Q: The target is a regulatory protein from Pseudonocardiaceae, possibly a single domain: MRLLIDTSRVQFQVSKVGPKTDQNGVQRMERNTNVPMWSVQLVAMDDSGAEVINVTVTAPQPPKVDVGTSVNAVELQAIPWAQNGKNGVAYRASEIKQVTASKSSSSAASS

The starting binder is a nanobody: EVQLVESGGRLVRTGGSLRLSCAASGFTVRTAATGWFRQAPGKEREVVAAIRGRIGLRWHADFVKGRFTISRDNAKNTVYLQMNSLKPEDTAVYYCAASRSGPIALEGQVDYWGQGTQVTVSS

Backbone model:
């Protein structure tokens, strides 16, 4: 079962990027495809505050995003887990893309 | 004492719309995790949608993608489920759920349940 996160009301900025590792510091691989897993820490923000989430991306190369930049998290999902009397939610996206500033500042014309 | 009171369940035709409400007392929906589960006859209770935290981070099960939307009204301390494009397989008892400090995605994560409201979708 997939839990799809609504990203339309939230802004994301990257605070950390790196390989997703196990307890021994070895990068984890996707079980069925053997593709590397990456961890991207995002600050999720709106008008009422901020929350940090760690998002896993499976890709052959690390996501091309810079710390401190705005990004879109494509197909962001919540993955529930329960183990040893603990529970939580892991976050996964198919891709994290840096937001390009495609609009130049033409709003200086006010009447 | 925490209470969750659902309302709005009824019989609707396939393709119809319905809005469920969950009035909460004994905690504040703005900072808690709240959501909706459903249980069809002979099936386990499954998460439909949840909203949590100050920023209102929300998620929906993929089987309701684009059809159901969770929302909340902090002033009324109420959580809603807007249900559009209803199908017969959406027939179930819908439960409001809340968690004190954890996420809501699995039945075992829920601290408080409402009594449930019946939604029936006819062919």
């Amino acid at each position: 079962m997939r839990l799809l996160i609504d990203t339309s009301r939230v802004q994301f900025q990257v605070s950390k990027v790196g390989p997703k590792t196990d307890q021994n510091g070895v990068q984890r691989m996707e079980r069925n495809t053997n593709v590397p897993m990456w961890s991207v820490q995002l600050v999720a923000m709106d008008d009422s505050g901020a929350e940090v989430i760690n998002v896993t991306v499976t890709a052959p190369q690390p996501p091309k995003v810079d710390v401190g930049t705005s990004v879109n998290a494509v197909e962001l999902q919540a993955i529930p887990w329960a183990q040893n009397g603990k529970n939580g939610v892991a976050y996964r996206a198919s891709e994290i893309k840096q937001v390009t500033a495609s609009k130049s500042s033409s709003s200086a014309a006010s009447s | 004492e925490v209470q969750l009171v659902e309302s709005g369940g009824r019989l609707v035709r396939t393709g119809g719309s319905l809005r469920l409400s969950c009035a909460a007392s004994g905690f504040t929906v703005r900072t808690a995790a709240t959501g909706w589960f459903r249980q069809a006859p002979g099936k386990e209770r499954e998460v439909v949608a949840a909203i949590r935290g100050r920023i209102g981070l929300r998620w929906h099960a993929d089987f309701v993608k684009g059809r159901f939307t969770i929302s909340r009204d902090n002033a009324k301390n109420t959580v809603y489920l807007q249900m559009n494009s209803l199908k017969p397989e959406d027939t179930a008892v819908y439960y409001c759920a809340a968690s004190r400090s954890g996420p809501i995605a699995l039945e075992g994560q829920v601290d408080y349940w409402g009594q449930g409201t019946q939604v029936t979708v006819s062919s």

How does it sit on the target?

A: All structures and outcomes here are a model's predictions, plausible but untested by experiment. Numbering runs sequentially along each chain. In the binder's CDR2, W59 lies against hydrophobic target strands, while R52 reaches target E51 and Y91. Binder R58, H60 and D62 pair backbones with target D6, L4 and R2. CDR3 covers target P80 and N87 through V89.

Q: Taking this as the parent, the best design so far, what does the binder mutation I55Q do?

A: I55 rests against target A44, D46 and G49. With glutamine, predicted binding is reduced. No reliable pose emerges, so the cause is unclear, though nonpolar packing may be lost.

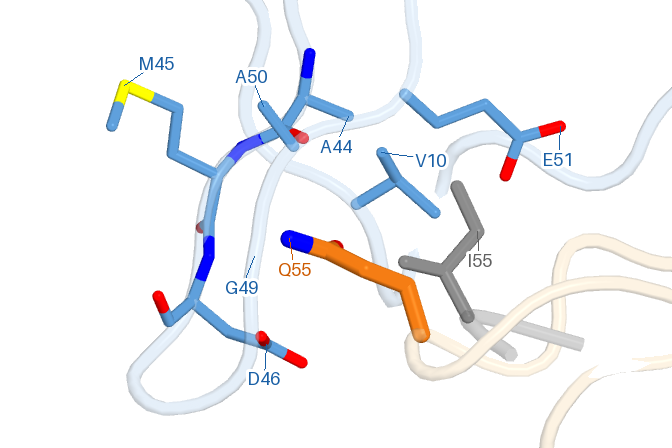
I55Q, with the old side chain gray and the new orange, near target A44, D46 and G49 in blue. Each close-up shows one of several predicted models, with close polar atoms joined by dashes; only those that persist from model to model count as bonds in the text.

Q: What about T34M with Q109E?

A: T34, in CDR1, has no consistent target contact; Q109, in CDR3, touches target N87 and hydrogen-bonds to the G88 backbone. Predicted affinity decreases sharply, leaving no dependable pose. Glutamate lacks glutamine's hydrogen-bond donor, which could matter, but neither mutation is isolated.

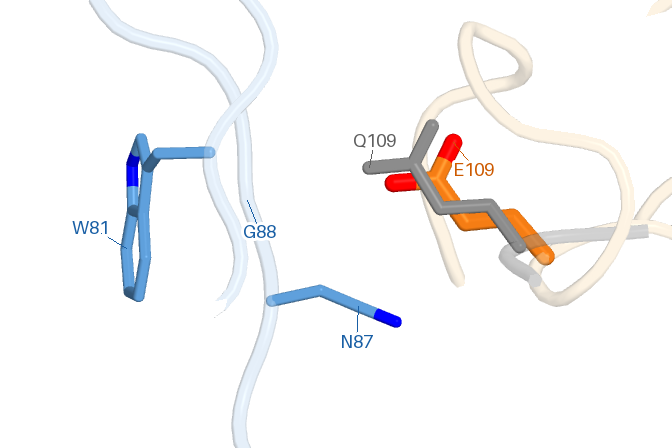
Q109E beside target W81, N87 and G88.

Q: And P103E?

A: This CDR3 proline sits on target G88 and V89. The design scores below the parent. Glutamate keeps only the V89 contact, and probably suits that nonpolar spot less well than a rigid, uncharged ring.

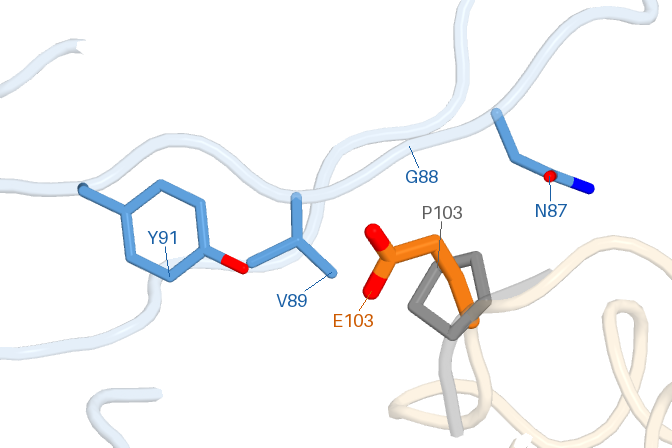
P103E with target N87, G88, V89 and Y91.

Q: How does I55Y with W59M fare?

A: I55 meets target A44, D46 and G49, while W59 spans target L3, I5, A78 and V89. Predicted binding is reduced. Tyrosine lies on target M45 and D46, and methionine reaches only L3 and I5. The lost coverage may outweigh a new salt bridge from binder R58 to target D6.

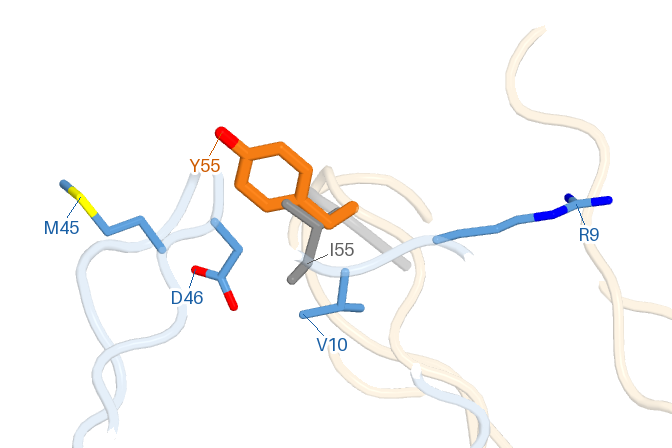
I55Y near target M45 and D46, with the old binder laid onto the new pose.

Q: What happens with R52G and A105V?

A: R52 forms a salt bridge with target E51 and a hydrogen bond with Y91; A105, in CDR3, touches target P80. Predicted affinity decreases, and the binder's placement is uncertain. Glycine cannot supply arginine's bonds, and valine might crowd the target.

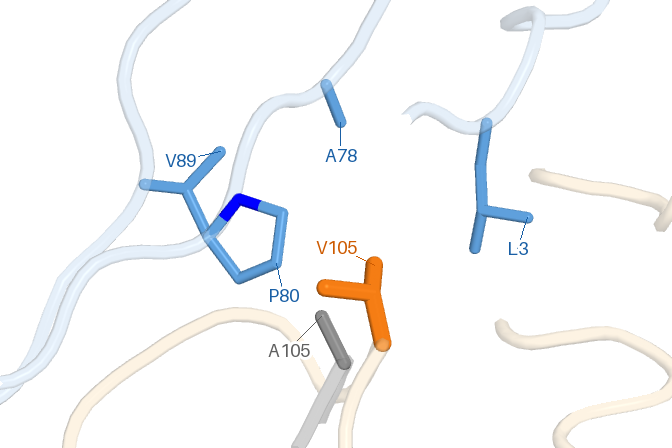
A105V among target L3, A78, P80 and V89.

Q: What does L106S do?

A: L106, in CDR3, leans on target P80. Predicted binding is greatly improved, and this design becomes the parent. Serine still touches P80, so the contacts don't explain the gain. Perhaps a small polar side chain lets the loop settle more comfortably.

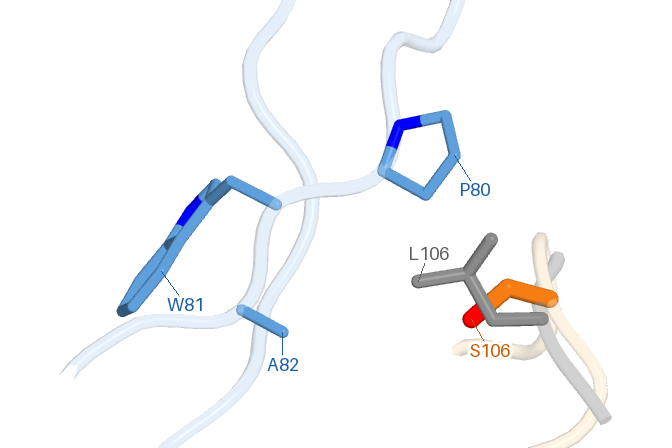
L106S beside target P80, W81 and A82.

Q: How about R30L with R54Y?

A: R30, in CDR1, makes no lasting target contact, while R54, in CDR2, has a backbone hydrogen bond to target S48. The design scores far below the parent. Leucine also lacks steady contact, and tyrosine only grazes target S48 and E51. Losing the hydrogen bond or the positive charges may contribute.

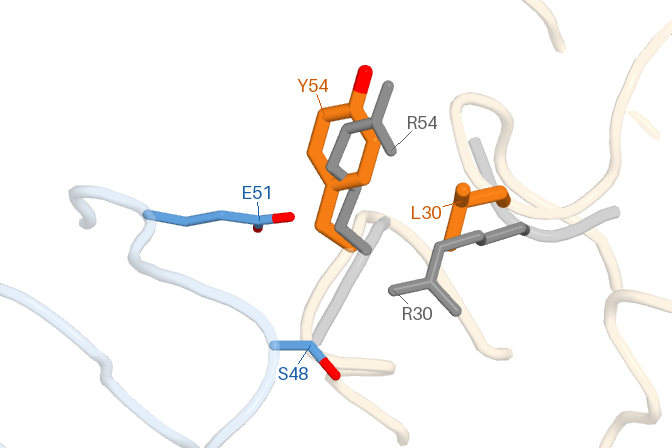
R54Y and R30L, with target S48 and E51.

Q: And I55N with G102K?

A: In this parent, I55 contacts target A44, D46 and G49 through E51; G102, in CDR3, has no steady partner. Predicted affinity increases, and both mutations carry forward. Asparagine hydrogen-bonds to the target's A44 backbone and touches E51, while lysine bonds to both the backbone and side chain of target N87. These bonds plausibly help, though neighbouring contacts also shift and the credit cannot be divided.

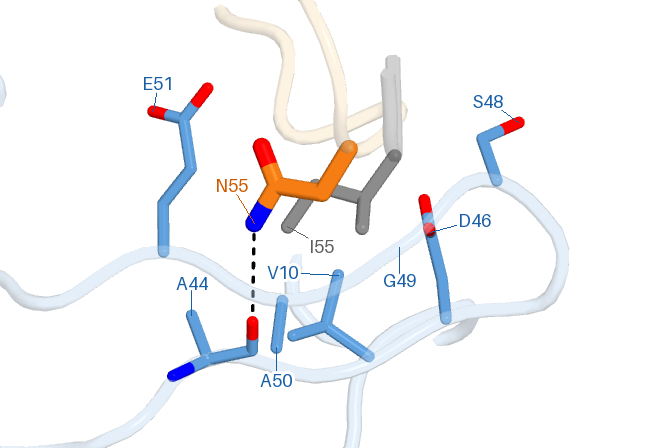
I55N among target A44, D46, G49 and E51.

Q: What comes of R52L with W59F?

A: R52 bonds to target E51 and Y91, and W59 now covers target L3, I5, A78 and Y91. Predicted binding is greatly reduced, with no trustworthy pose. Leucine cannot form the salt bridge and phenylalanine offers a smaller ring; either could be responsible.

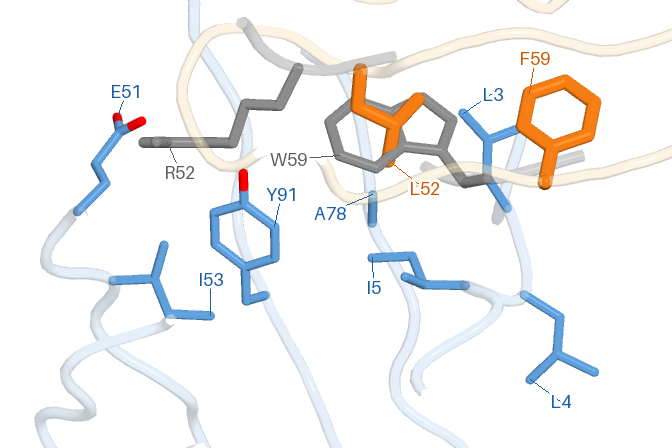
W59F and R52L near target L3, I5, E51, A78 and Y91.

Q: What about G56K with L57I?

A: In CDR2, G56 brushes target D46 and S48, and L57 rests on target I5 and V10. Predicted affinity decreases steeply. Lysine finds no stable partner, isoleucine meets target E51 instead, and binder N55 loses its A44 and E51 contacts. This suggests the loop rearranges around the added bulk or altered branching.

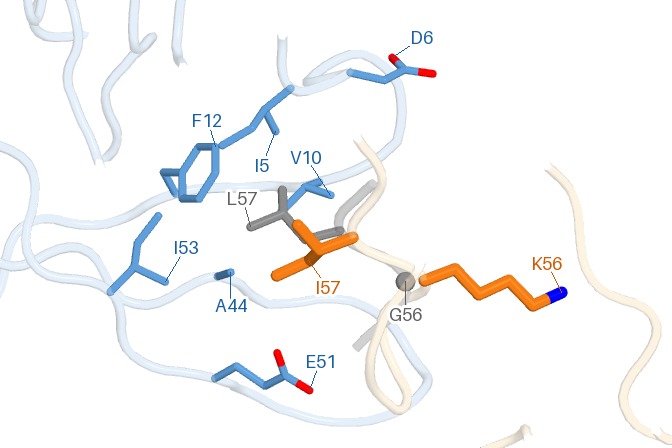
L57I and G56K near target I5, V10, A44 and E51.

Q: How does W59F do alongside S106F?

A: W59 lies across target L3, I5, A78 and Y91, and S106 touches target P80. This pair scores far below the parent and cannot be placed reliably. Less bulk at 59, more at 106, or both may spoil the fit.

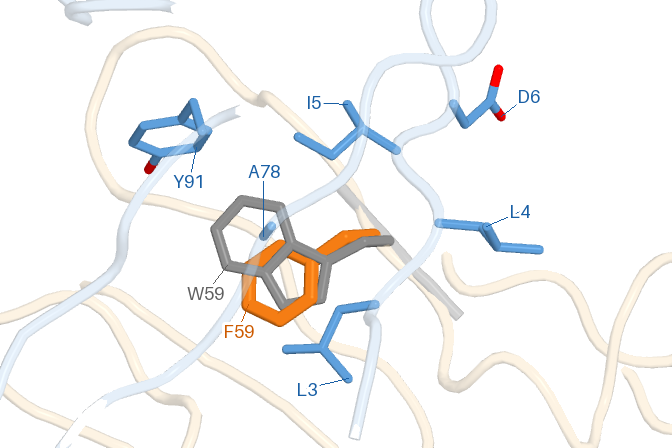
W59F among target L3, I5, A78 and Y91.

Q: And R52Y with S106L?

A: R52 engages target E51 and Y91, while S106 sits at target P80. Predicted binding is sharply reduced, without a clear pose. Leucine already fared much worse than serine at 106, and tyrosine's lack of positive charge may add to the cost.

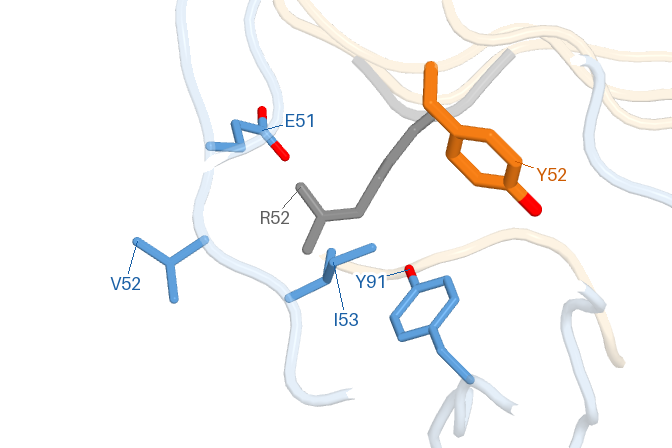
R52Y near target E51, I53 and Y91, with the variant laid onto the parent's pose.

Q: What happens with T34M and N55I?

A: T34 has no regular target contact; N55 bonds to the target's A44 backbone and touches E51. The design scores above the parent and replaces it. Isoleucine nestles against target V10, A44, D46 and G49 through E51, although binder R52 loses its bond to Y91. Broader packing probably helps, but methionine, also without steady contact, could act indirectly. Asparagine thus looks dispensable, hinting that K102 drove the earlier gain.

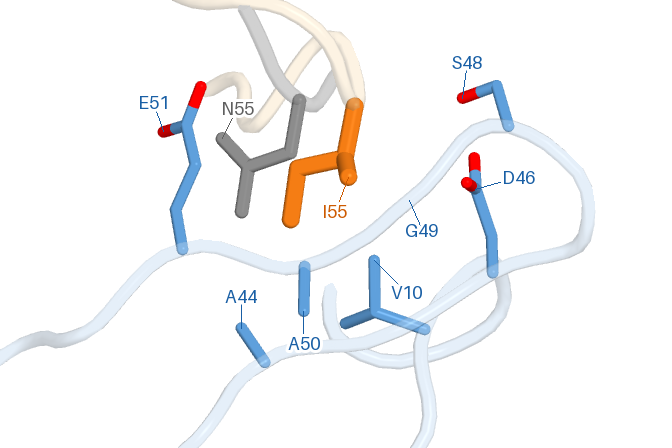
N55I among target V10, A44, D46, G49, A50 and E51.

Q: How about K102W with G108S?

A: Both CDR3 residues hydrogen-bond to target N87, G108 through its backbone. Predicted affinity decreases greatly, and no convincing pose remains. Tryptophan may fail to reproduce lysine's bonds, or serine may restrict a backbone shape that glycine allows.

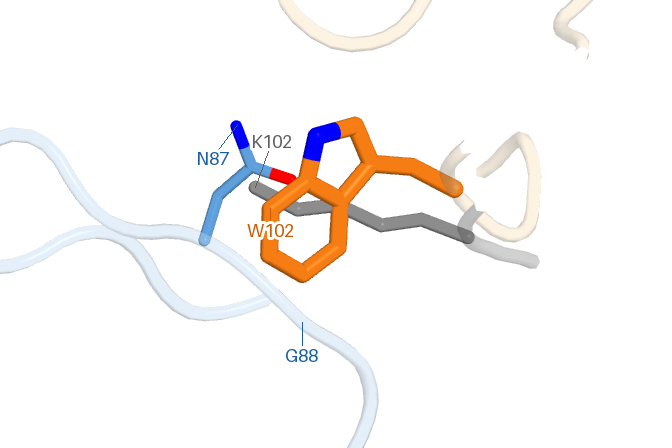
K102W beside target N87 and G88.

Q: What do K102A and S106K do?

A: K102 holds target N87, and S106 meets target P80. Predicted binding is much reduced, with the pose unresolved. Alanine cannot make side-chain hydrogen bonds, and lysine may be too long for position 106.

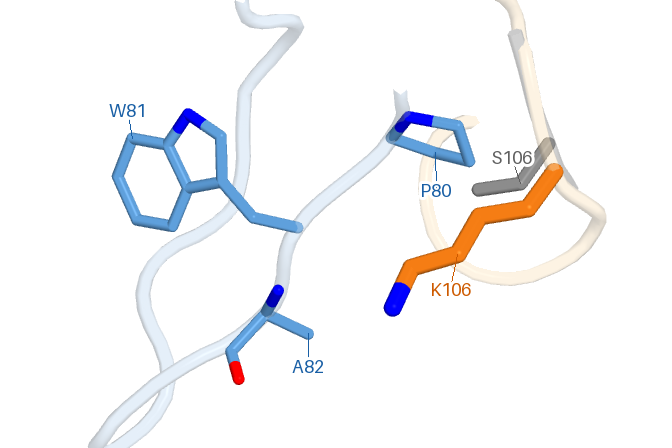
S106K beside target P80, W81 and A82.

Q: And R54Q with P103W?

A: R54 makes backbone hydrogen bonds to target S48 and E51; P103 rests on target V89. The design scores far below the parent. Glutamine only skims the target. Tryptophan touches target I5 and V89 and bonds to Y91, but binder W59 loses A78 and Y91, and binder V47 loses L3. The new ring may compete with W59 for space.

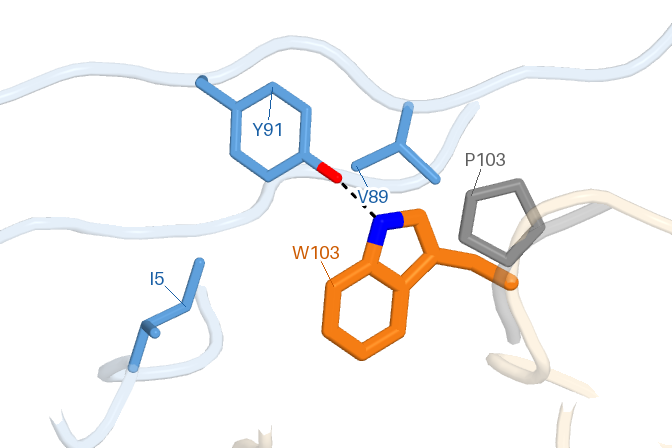
P103W with target I5, V89 and Y91.

Q: What about R54N with S106D?

A: R54 has those backbone bonds to target S48 and E51, and S106 contacts target P80. Predicted binding is essentially unchanged, so the parent stays. Asparagine merely brushes S48 and E51, aspartate keeps P80, and binder Q109 loses its bond to target G88. Another short polar residue seems acceptable at 106, though the mutations could offset each other.

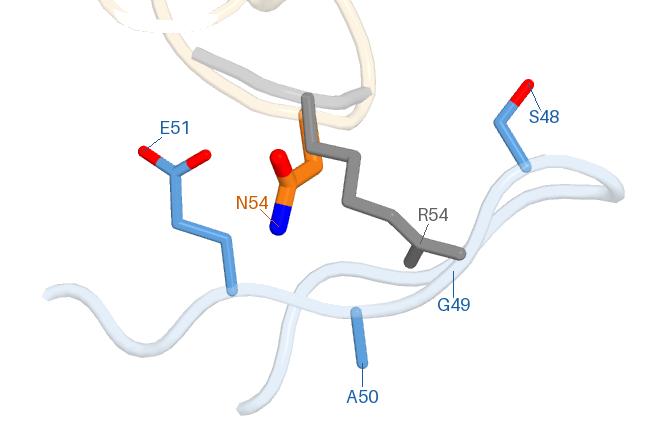
R54N near target S48, G49, A50 and E51.

Q: Which design is best overall?

A: The one carrying T34M, G102K and L106S, which scores far above the start and has a confidently predicted interface: EVQLVESGGRLVRTGGSLRLSCAASGFTVRTAAMGWFRQAPGKEREVVAAIRGRIGLRWHADFVKGRFTISRDNAKNTVYLQMNSLKPEDTAVYYCAASRSKPIASEGQVDYWGQGTQVTVSS

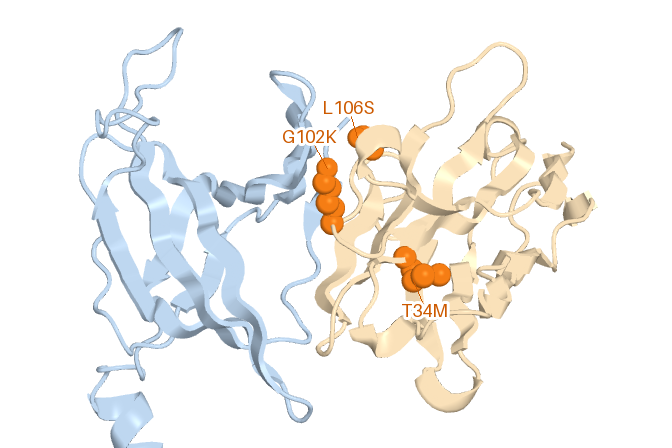
The whole complex, target pale blue and binder pale orange, with the T34M, G102K and L106S side chains as orange spheres.

Q: What does this target want from a binder?

A: The predictions favor backbone pairing from binder positions 58, 60 and 62 along the target's first residues, with a broad tryptophan at 59 over target L3 and I5. In CDR2, they also favor arginine at 52 facing target E51, isoleucine at 55, glycine at 56 and leucine at 57. In CDR3, they favor lysine at 102, glycine at 108 and glutamine at 109 around target N87, and proline at 103.

The clearest preference is for small, polar serine over leucine at 106. The predictions argue against bulk there, glutamine at 55 and glutamate at 103. They also discourage shrinking W59, enlarging P103 or removing the charge at 52 or 102, though that evidence comes only from paired mutations.